User: The target is a eukaryotic peptide-methionine (R)-S-oxide reductase.

Target sequence: MASPASTVKSEEEWRAILSPEQFRILRDKGTEPRGTGEYDKFFEEGTYQCAGCNTPLYKSTTKFNSGCGWPAFFEGLPGAITRSPDPDGRRTEITCSACGGHLGHVFKGEGFNTPTDERHCVNSISVKFVP

Starting minibinder: DEFLRQFDYKIEVELDEENRRLIIRIFIDADVKSLDEVEDIFRRLRRYARRAARREARRLGVPDNYVVIVQVRIRSPKGRRYVSNSFFKVSSLR

Predicted starting complex, target first:
């Protein structure tokens, strides 16, 4: 009897279903080049899902223009985002709570006047827009 | 605002006391044909957004520790929808 499908995947399984660039960013914690991502200059209303596991992460109603060259959100959907300090202690990584995929980093206190005083700086390649 | 009057529009105001947010939603029907037009509308409404934030925060007596979100939503006849946010600390609007 075959085992039930699992939401937890090995890195080999991820490599088989993700593009090389998706793997580099979601699993190897890479960063897309500044200003190049599909969702950097993007205003459509909808939901952003994890590109690896399709878990909803952000709504467009929390997106704002930071001018920093990556998509920015001031808060994630409840329970969707996990935070952990980078090893060097300088930045705080944000990951998809469901699959651990690397999304980018969250910053506080930058003066954007967001309701949370936060900027979730997210790689476009880490997410998939759904209208 | 004379720029806003060129559109069919609606304004909704919501006070979210739990999260200390005043939300002003401006819904606009516009036959936008390019991203540049969408950006132009959002840019031109930023001046209005600050005035609207100040006006509504004063009218409703919103405390200084709130943030006003002015959210512009554009609906095109072909069904595409766009959104942009501006943020203002109430304390900065005095």
């Amino acid at each position: 009897m075959a085992s039930p499908a699992s939401t937890v995947k090995s890195e080999e399984e991820w490599r088989a279903i993700l593009s090389p660039e998706q793997f580099r960013i979601l699993r190897d914690k890479g960063t897309e080049p500044r200003g190049t991502g599909e969702y950097d200059k993007f205003f459509e209303e909808g939901t952003y899902q994890c590109a690896g596991c399709n878990t909803p992460l952000y709504k467009s109603t929390t997106k704002f223009n930071s001018g920093c060259g990556w998509p920015a959100f001031f808060e994630g959907l409840p329970g969707a985002i996990t935070r952990s300090p980078d090893p060097d202690g300088r930045r705080t990584e944000i990951t998809c709570s469901a699959c651990g995929g690397h999304l980018g980093h969250v910053f506080k206190g930058e003066g954007f006047n967001t309701p949370t005083d936060e900027r979730h700086c997210v790689n476009s390649i880490s997410v998939k827009f759904v209208p | 605002d004379e720029f806003l009057r060129q559109f069919d529009y609606k304004i909704e105001v919501e006070l979210d006391e739990e999260n200390r947010r005043l939300i002003i939603r401006i819904f606009i029907d516009a036959d936008v044909k390019s991203l540049d037009e969408v950006e132009d509308i959002f840019r031109r409404l930023r001046r209005y957004a600050r005035r609207a934030a100040r006006r509504e925060a004063r009218r409703l007596g919103v405390p200084d520790n709130y943030v006003v979100i002015v959210q512009v939503r554009i609906r095109s006849p072909k069904g595409r929808r766009y959104v942009s946010n501006s943020f203002f600390k109430v304390s900065s609007l005095r």

Reply: All structures here are computed, and each effect on binding reflects how a structure prediction model judges the interface, with nothing measured.

User: What does Asn19→Arg + Leu35→Met do to the binder?

Reply: Asn19, in a loop, has no stable target contact, while Leu35, in helix 2, rests on target Phe43. Computed binding goes up, and this mutant becomes the incumbent, the design to build on. Arg19 forms a salt bridge with target Glu75, and the longer, flexible Met35 reaches target Phe42 as well as Phe43. Either could explain the gain.

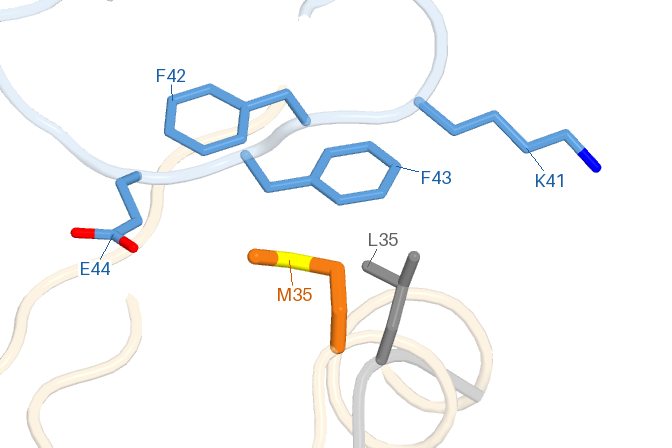
Leu35→Met beside target Phe42 and Phe43, with the old side chain gray, the new one orange and target residues blue. Each close-up shows one of several predicted models, with close polar atoms joined by dashes; the text follows the consensus of the predictions, so the two can differ.

User: What about Asn85→Arg + Phe87→Leu in strand 4?

Reply: Asn85 hydrogen-bonds to the target backbone at Thr61 and Lys63, and Phe87 nestles among target Phe64, Phe74, Asn113, Thr114 and Pro115. The predicted loss is large, so the incumbent stays. Arg85 finds new partners, including target Glu45 and Asn65, but binder Leu87 and Ile69 both miss target Pro115. Binder Arg80 also loses its salt bridge to target Glu44, and binder Arg81 its backbone bond to target Glu45, suggesting that the strand shifts unfavorably.

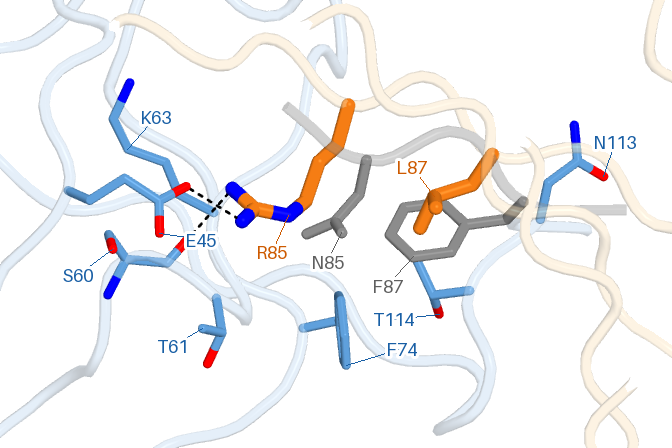
Asn85→Arg + Phe87→Leu with target Glu45, Thr61, Lys63, Phe74 and Asn113.

User: How does Tyr82→Phe fare?

Reply: Tyr82, in strand 4, lies against target Phe43 and Glu44. The substitution is predicted to be neutral and is not kept. Phenylalanine touches the same residues, so the tyrosine hydroxyl appears to add little.

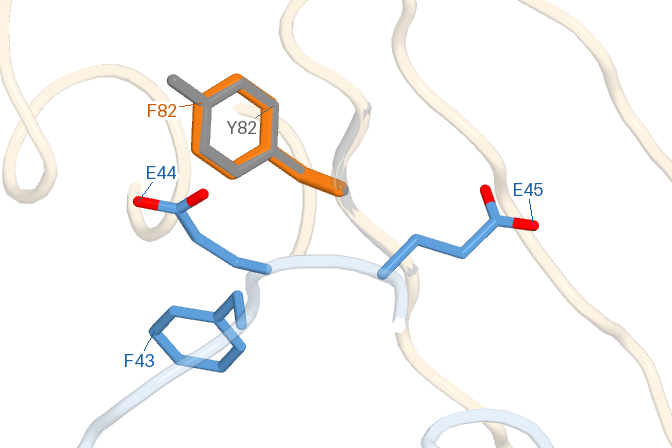
Tyr82→Phe near target Phe43, Glu44 and Glu45.

User: And Tyr82→Val?

Reply: This replaces the ring lying on target Phe43 and Glu44 with a small, branched side chain. Computed binding goes down, and Tyr82 stays. Valine still reaches both residues, but probably covers less of their surface than an aromatic ring does.

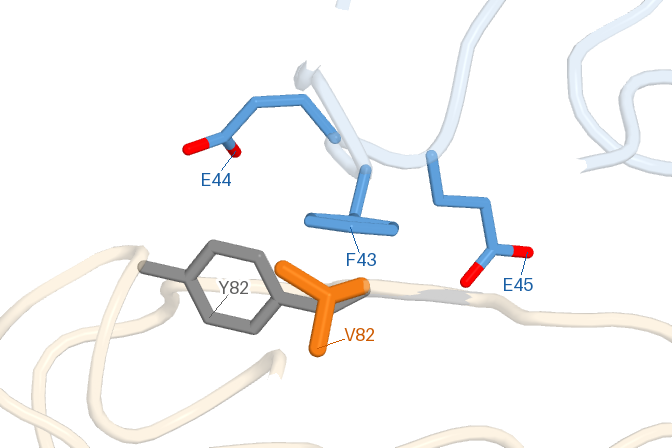
Tyr82→Val near target Phe43, Glu44 and Glu45.

User: What happens with Arg21→Leu + Lys89→Gln?

Reply: Arg21, in strand 2, pairs with target Glu75 and touches Pro115, while Lys89, in strand 4, leans on target Asn113. Computed binding is about the same, so neither is adopted. The Pro115 and Asn113 contacts persist. Position 21 loses its salt bridge, but another appears between binder Asp36 and target Lys41, which may compensate.

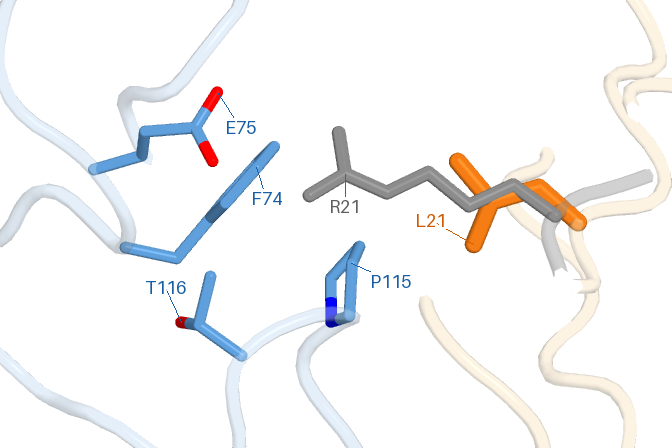
Arg21→Leu beside target Phe74, Glu75 and Pro115.

User: What about Arg81→Glu + Phe87→Leu?

Reply: In strand 4, Arg81 lies against target Glu45 and shares a backbone hydrogen bond with it, while Phe87 occupies the patch around target Phe64, Phe74 and Pro115. This mutant is expected to be a weaker binder and is dropped. Glu81 keeps the backbone bond but puts a negative charge beside Glu45, which loses its salt bridge to binder Arg73. Binder Leu87 and Ile69 again miss Pro115. Repulsion and poorer packing may both contribute.

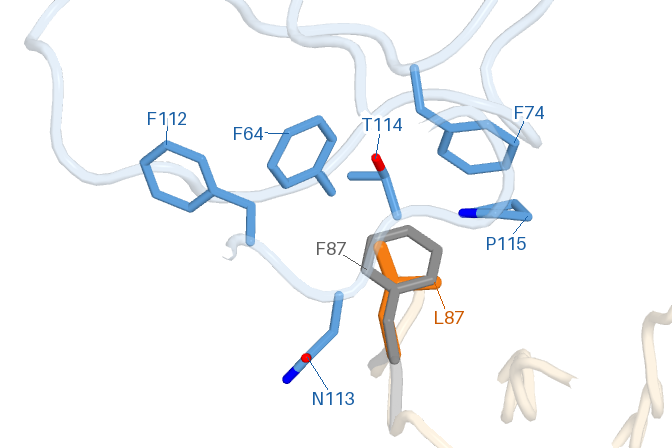
Phe87→Leu among target Phe64, Phe74, Asn113, Thr114 and Pro115.

User: What does Glu39→Leu do?

Reply: Glu39, in helix 2, makes a salt bridge with target Lys41 and touches target Phe43. The substitution is predicted to be beneficial and joins the incumbent. Leu39 contacts both residues, although binder Val38 leaves Phe43. A nonpolar side chain against the aromatic ring and the lysine's hydrocarbon stem seems to be worth more here than the charge pair.

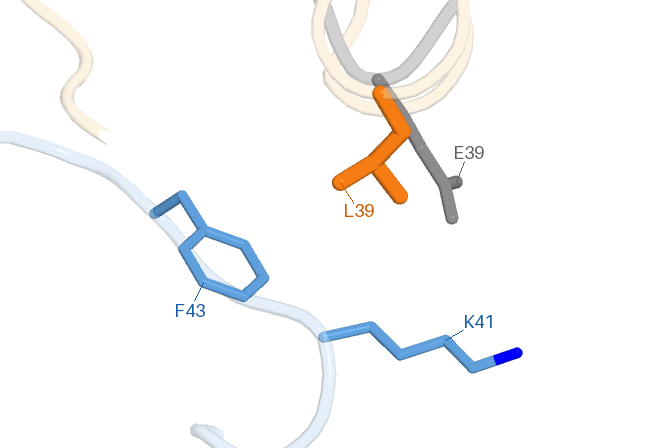
Glu39→Leu beside target Lys41 and Phe43.

User: How about Val83→Lys + Phe88→Thr?

Reply: Both sit in strand 4. Val83 makes a backbone hydrogen bond with target Phe43 and fits against target Glu45 and Ser60, whereas Phe88 only grazes target Asn113. The calculation strongly disfavors the pair, and it is discarded. The binder cannot be placed reliably, so there are no new contacts to interpret. Lysine may be too long and polar for valine's place, though the Phe88 substitution could matter too.

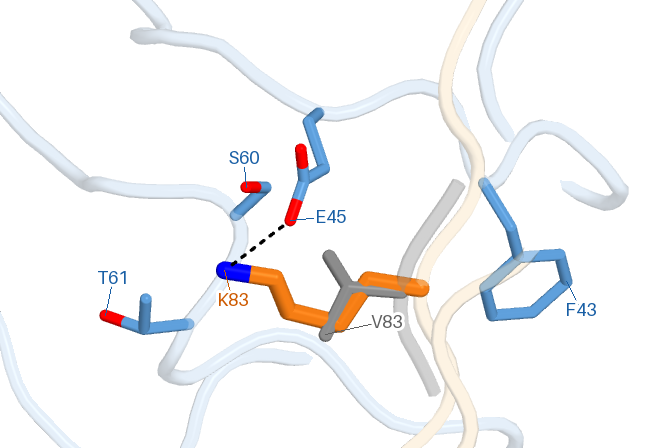
Val83→Lys with target Phe43, Glu45, Ser60 and Thr61.

User: What does Tyr82→Phe do now that Leu39 is present?

Reply: Tyr82 still rests on target Phe43 and Glu44. Computed binding is again essentially unchanged, and the incumbent keeps tyrosine. Phe82 preserves both contacts, supporting the idea that the ring is the useful part.

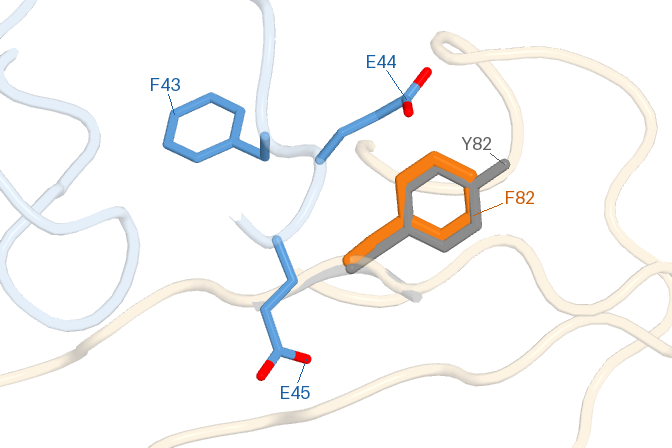
Tyr82→Phe alongside target Phe43, Glu44 and Glu45.

User: And Tyr82→Leu + Val83→Asn?

Reply: Between them, these strand 4 neighbors cover target Phe43, Glu44, Glu45 and Ser60. Computed binding goes down sharply, so both stay as they are. Leu82 retains the tyrosine's partners, and Asn83 keeps the backbone bond while adding hydrogen bonds to Ser60, but binder Met35 loses target Phe42. The new polar bonds probably fail to repay the loss of the ring and of valine's packing.

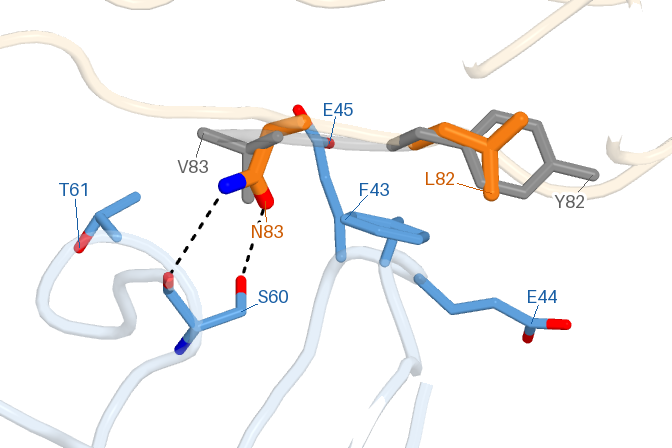
Tyr82→Leu + Val83→Asn with target Phe43, Glu44, Glu45 and Ser60.

User: What comes of Arg81→His + Lys89→Asn?

Reply: Arg81 has its backbone bond and packing with target Glu45, and Lys89 touches target Asn113. The result is a predicted loss, and the incumbent stands. Those contacts survive, and Asn89 even adds a hydrogen bond to Asn113, so they do not explain the outcome. One possibility is that removing positive charge weakens attraction to the target's acidic loop.

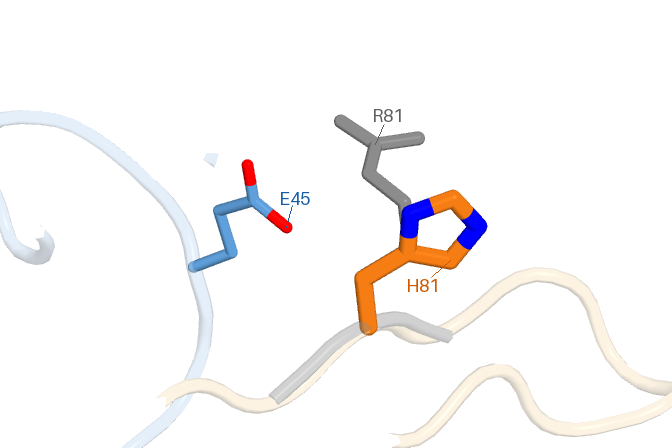
Arg81→His next to target Glu45.

User: What about Met35→Leu + Arg81→His?

Reply: Met35 spans target Phe42 and Phe43 from helix 2, and Arg81 runs alongside target Glu45. This mutant is expected to be a much weaker binder and is set aside. His81 holds the same contacts, but Leu35 only brushes Phe43. That suggests methionine's reach matters, although its effect is not separated from the histidine's.

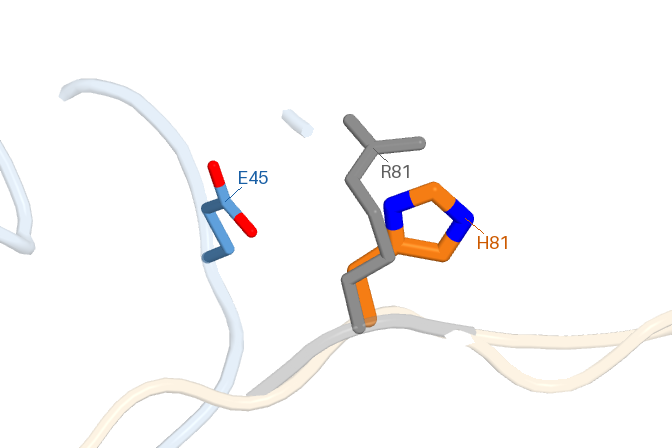
Arg81→His with target Glu45.

User: How does Leu39→Phe + Arg80→His turn out?

Reply: Leu39 sits against target Lys41 and Phe43, and Arg80, in strand 4, forms a salt bridge with target Glu44. The pair is predicted to be strongly deleterious and is not carried forward. His80 has no lasting target contact. Phe39 keeps leucine's partners, but binder Met35 loses target Phe42, and the binder's own Phe42 loses target Phe43. The bulkier ring may displace its neighbors, compounding the missing salt bridge.

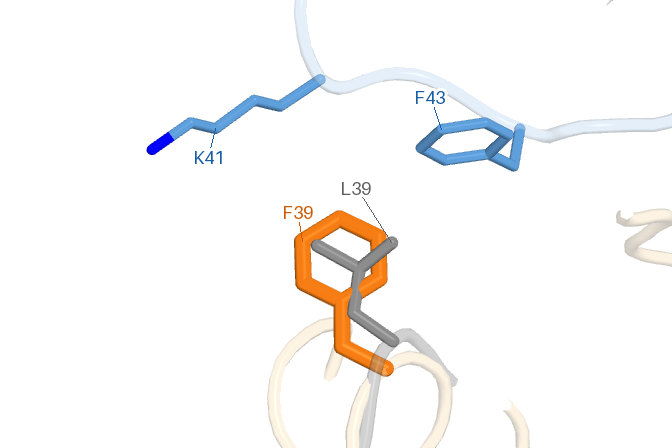
Leu39→Phe beside target Lys41 and Phe43.

User: What happens with Arg21→Trp + Ser84→Asn?

Reply: Arg21 bridges to target Glu75 and touches Pro115, while Ser84, in strand 4, scarcely reaches target Phe43. The calculation favors this mutant, making it the incumbent. Trp21 lies against target Phe74 and Pro115, and Asn84 settles onto Phe43. The broad indole may cover the nonpolar patch better than arginine or leucine does, while binder Arg19 still pairs with Glu75. Either substitution could account for the gain.

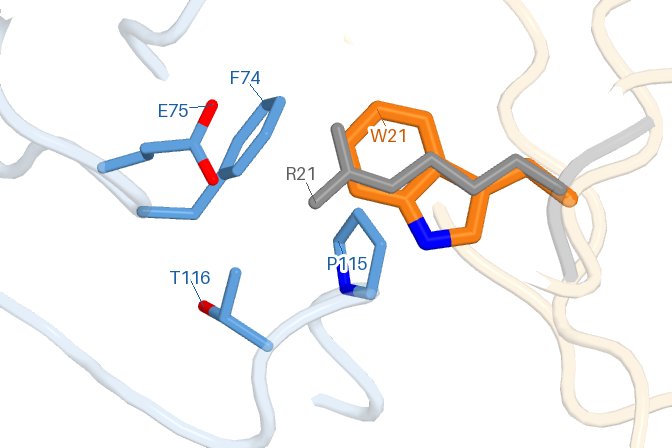
Arg21→Trp beside target Phe74, Glu75 and Pro115.

User: And Phe88→Tyr?

Reply: Phe88, in strand 4, has no consistent target contact in the incumbent. The substitution is predicted to be neutral and is left out. Tyr88 does not engage the target either, so its hydroxyl presumably has nothing to offer the interface.

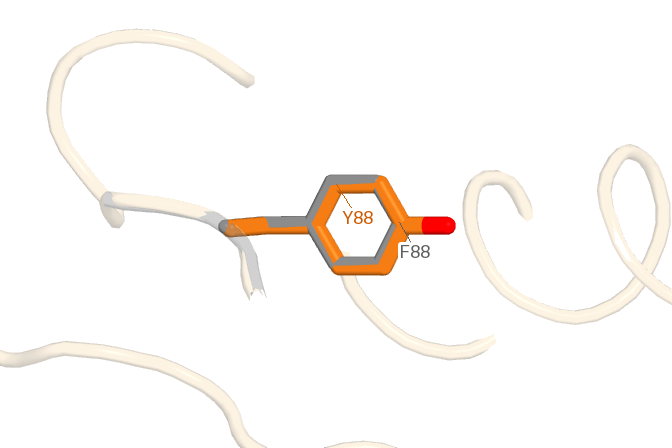
Phe88→Tyr, with no target residue close enough to draw.

User: What does Met35→Gln + Asn84→Arg do?

Reply: Met35 covers target Phe42 and Phe43, and Asn84 also touches Phe43. There is a large predicted loss, so the incumbent remains. Gln35 leaves the rings and only skims target Lys41 and Glu44, while Arg84 makes glancing contact with target Phe43 and Asn65. Glutamine is about as long as methionine, suggesting that position 35 needs nonpolar character as well as reach, though arginine may share the blame.

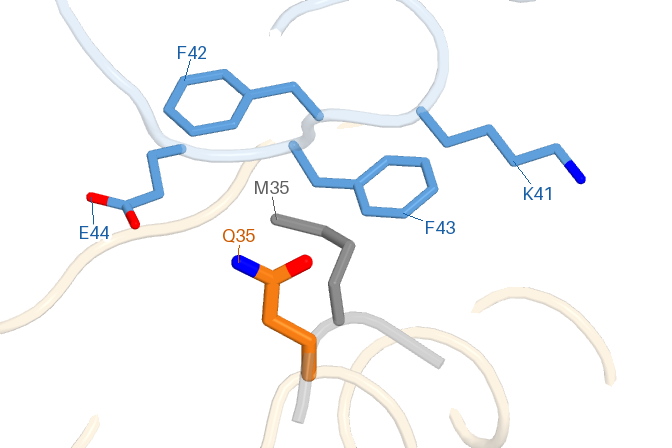
Met35→Gln with target Lys41, Phe42, Phe43 and Glu44.

User: Which design comes out best overall?

Reply: The one carrying Asn19→Arg + Arg21→Trp + Leu35→Met + Glu39→Leu + Ser84→Asn. Its interface is confidently modelled, and it is expected to be a much stronger binder than the starting design.

Final sequence: DEFLRQFDYKIEVELDEERRWLIIRIFIDADVKSMDEVLDIFRRLRRYARRAARREARRLGVPDNYVVIVQVRIRSPKGRRYVNNSFFKVSSLR

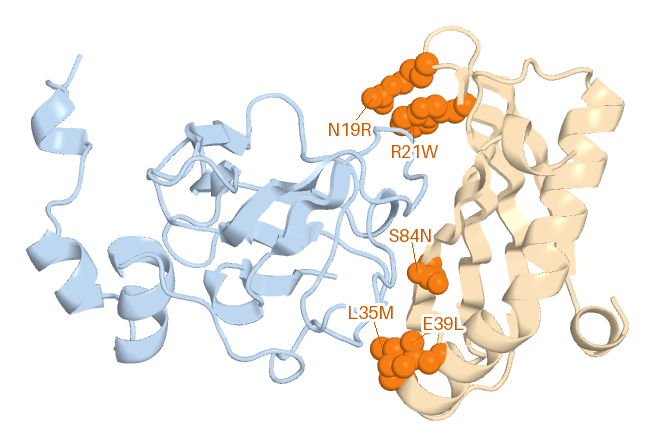
The final complex, with the target pale blue, the binder pale orange and side chains that differ from the start as orange spheres.

User: What does this target want from a binder?

Reply: The predictions favor a strand that pairs its backbone with target Phe43 and Glu45, through binder positions 83 and 81. Along it they favor an aromatic ring at 82, where tyrosine and phenylalanine do equally well, and a compact, nonpolar valine at 83. Arginines at binder 73, 80 and 81 complement target Glu44 and Glu45, while binder Asn85 hydrogen-bonds to the target backbone.

They also favor covering the target's nonpolar patches. Around target Phe42 and Phe43, that means a long, nonpolar methionine at binder 35 and a medium-sized leucine at 39, with binder Phe42 and Asn84 alongside. Around target Phe64, Phe74 and Pro115, it means aromatic rings at binder 21 and 87, supported by binder Val67 and Ile69, with binder Arg19 meeting target Glu75 nearby.

The calculation disfavors valine at 82, and mutants that remove positive charge at 80 or 81, put lysine or asparagine at 83, shrink 87, put arginine at 84 or 85, enlarge 39 to a ring, or make 35 shorter or polar. Only Glu39→Leu and some substitutions at 82 and 88 appear alone, so the other preferences are inferred from pairs and from the modelled contacts. Across these mutants, the predictions favor preserving nonpolar packing and strand pairing over trading them for extra polar bonds.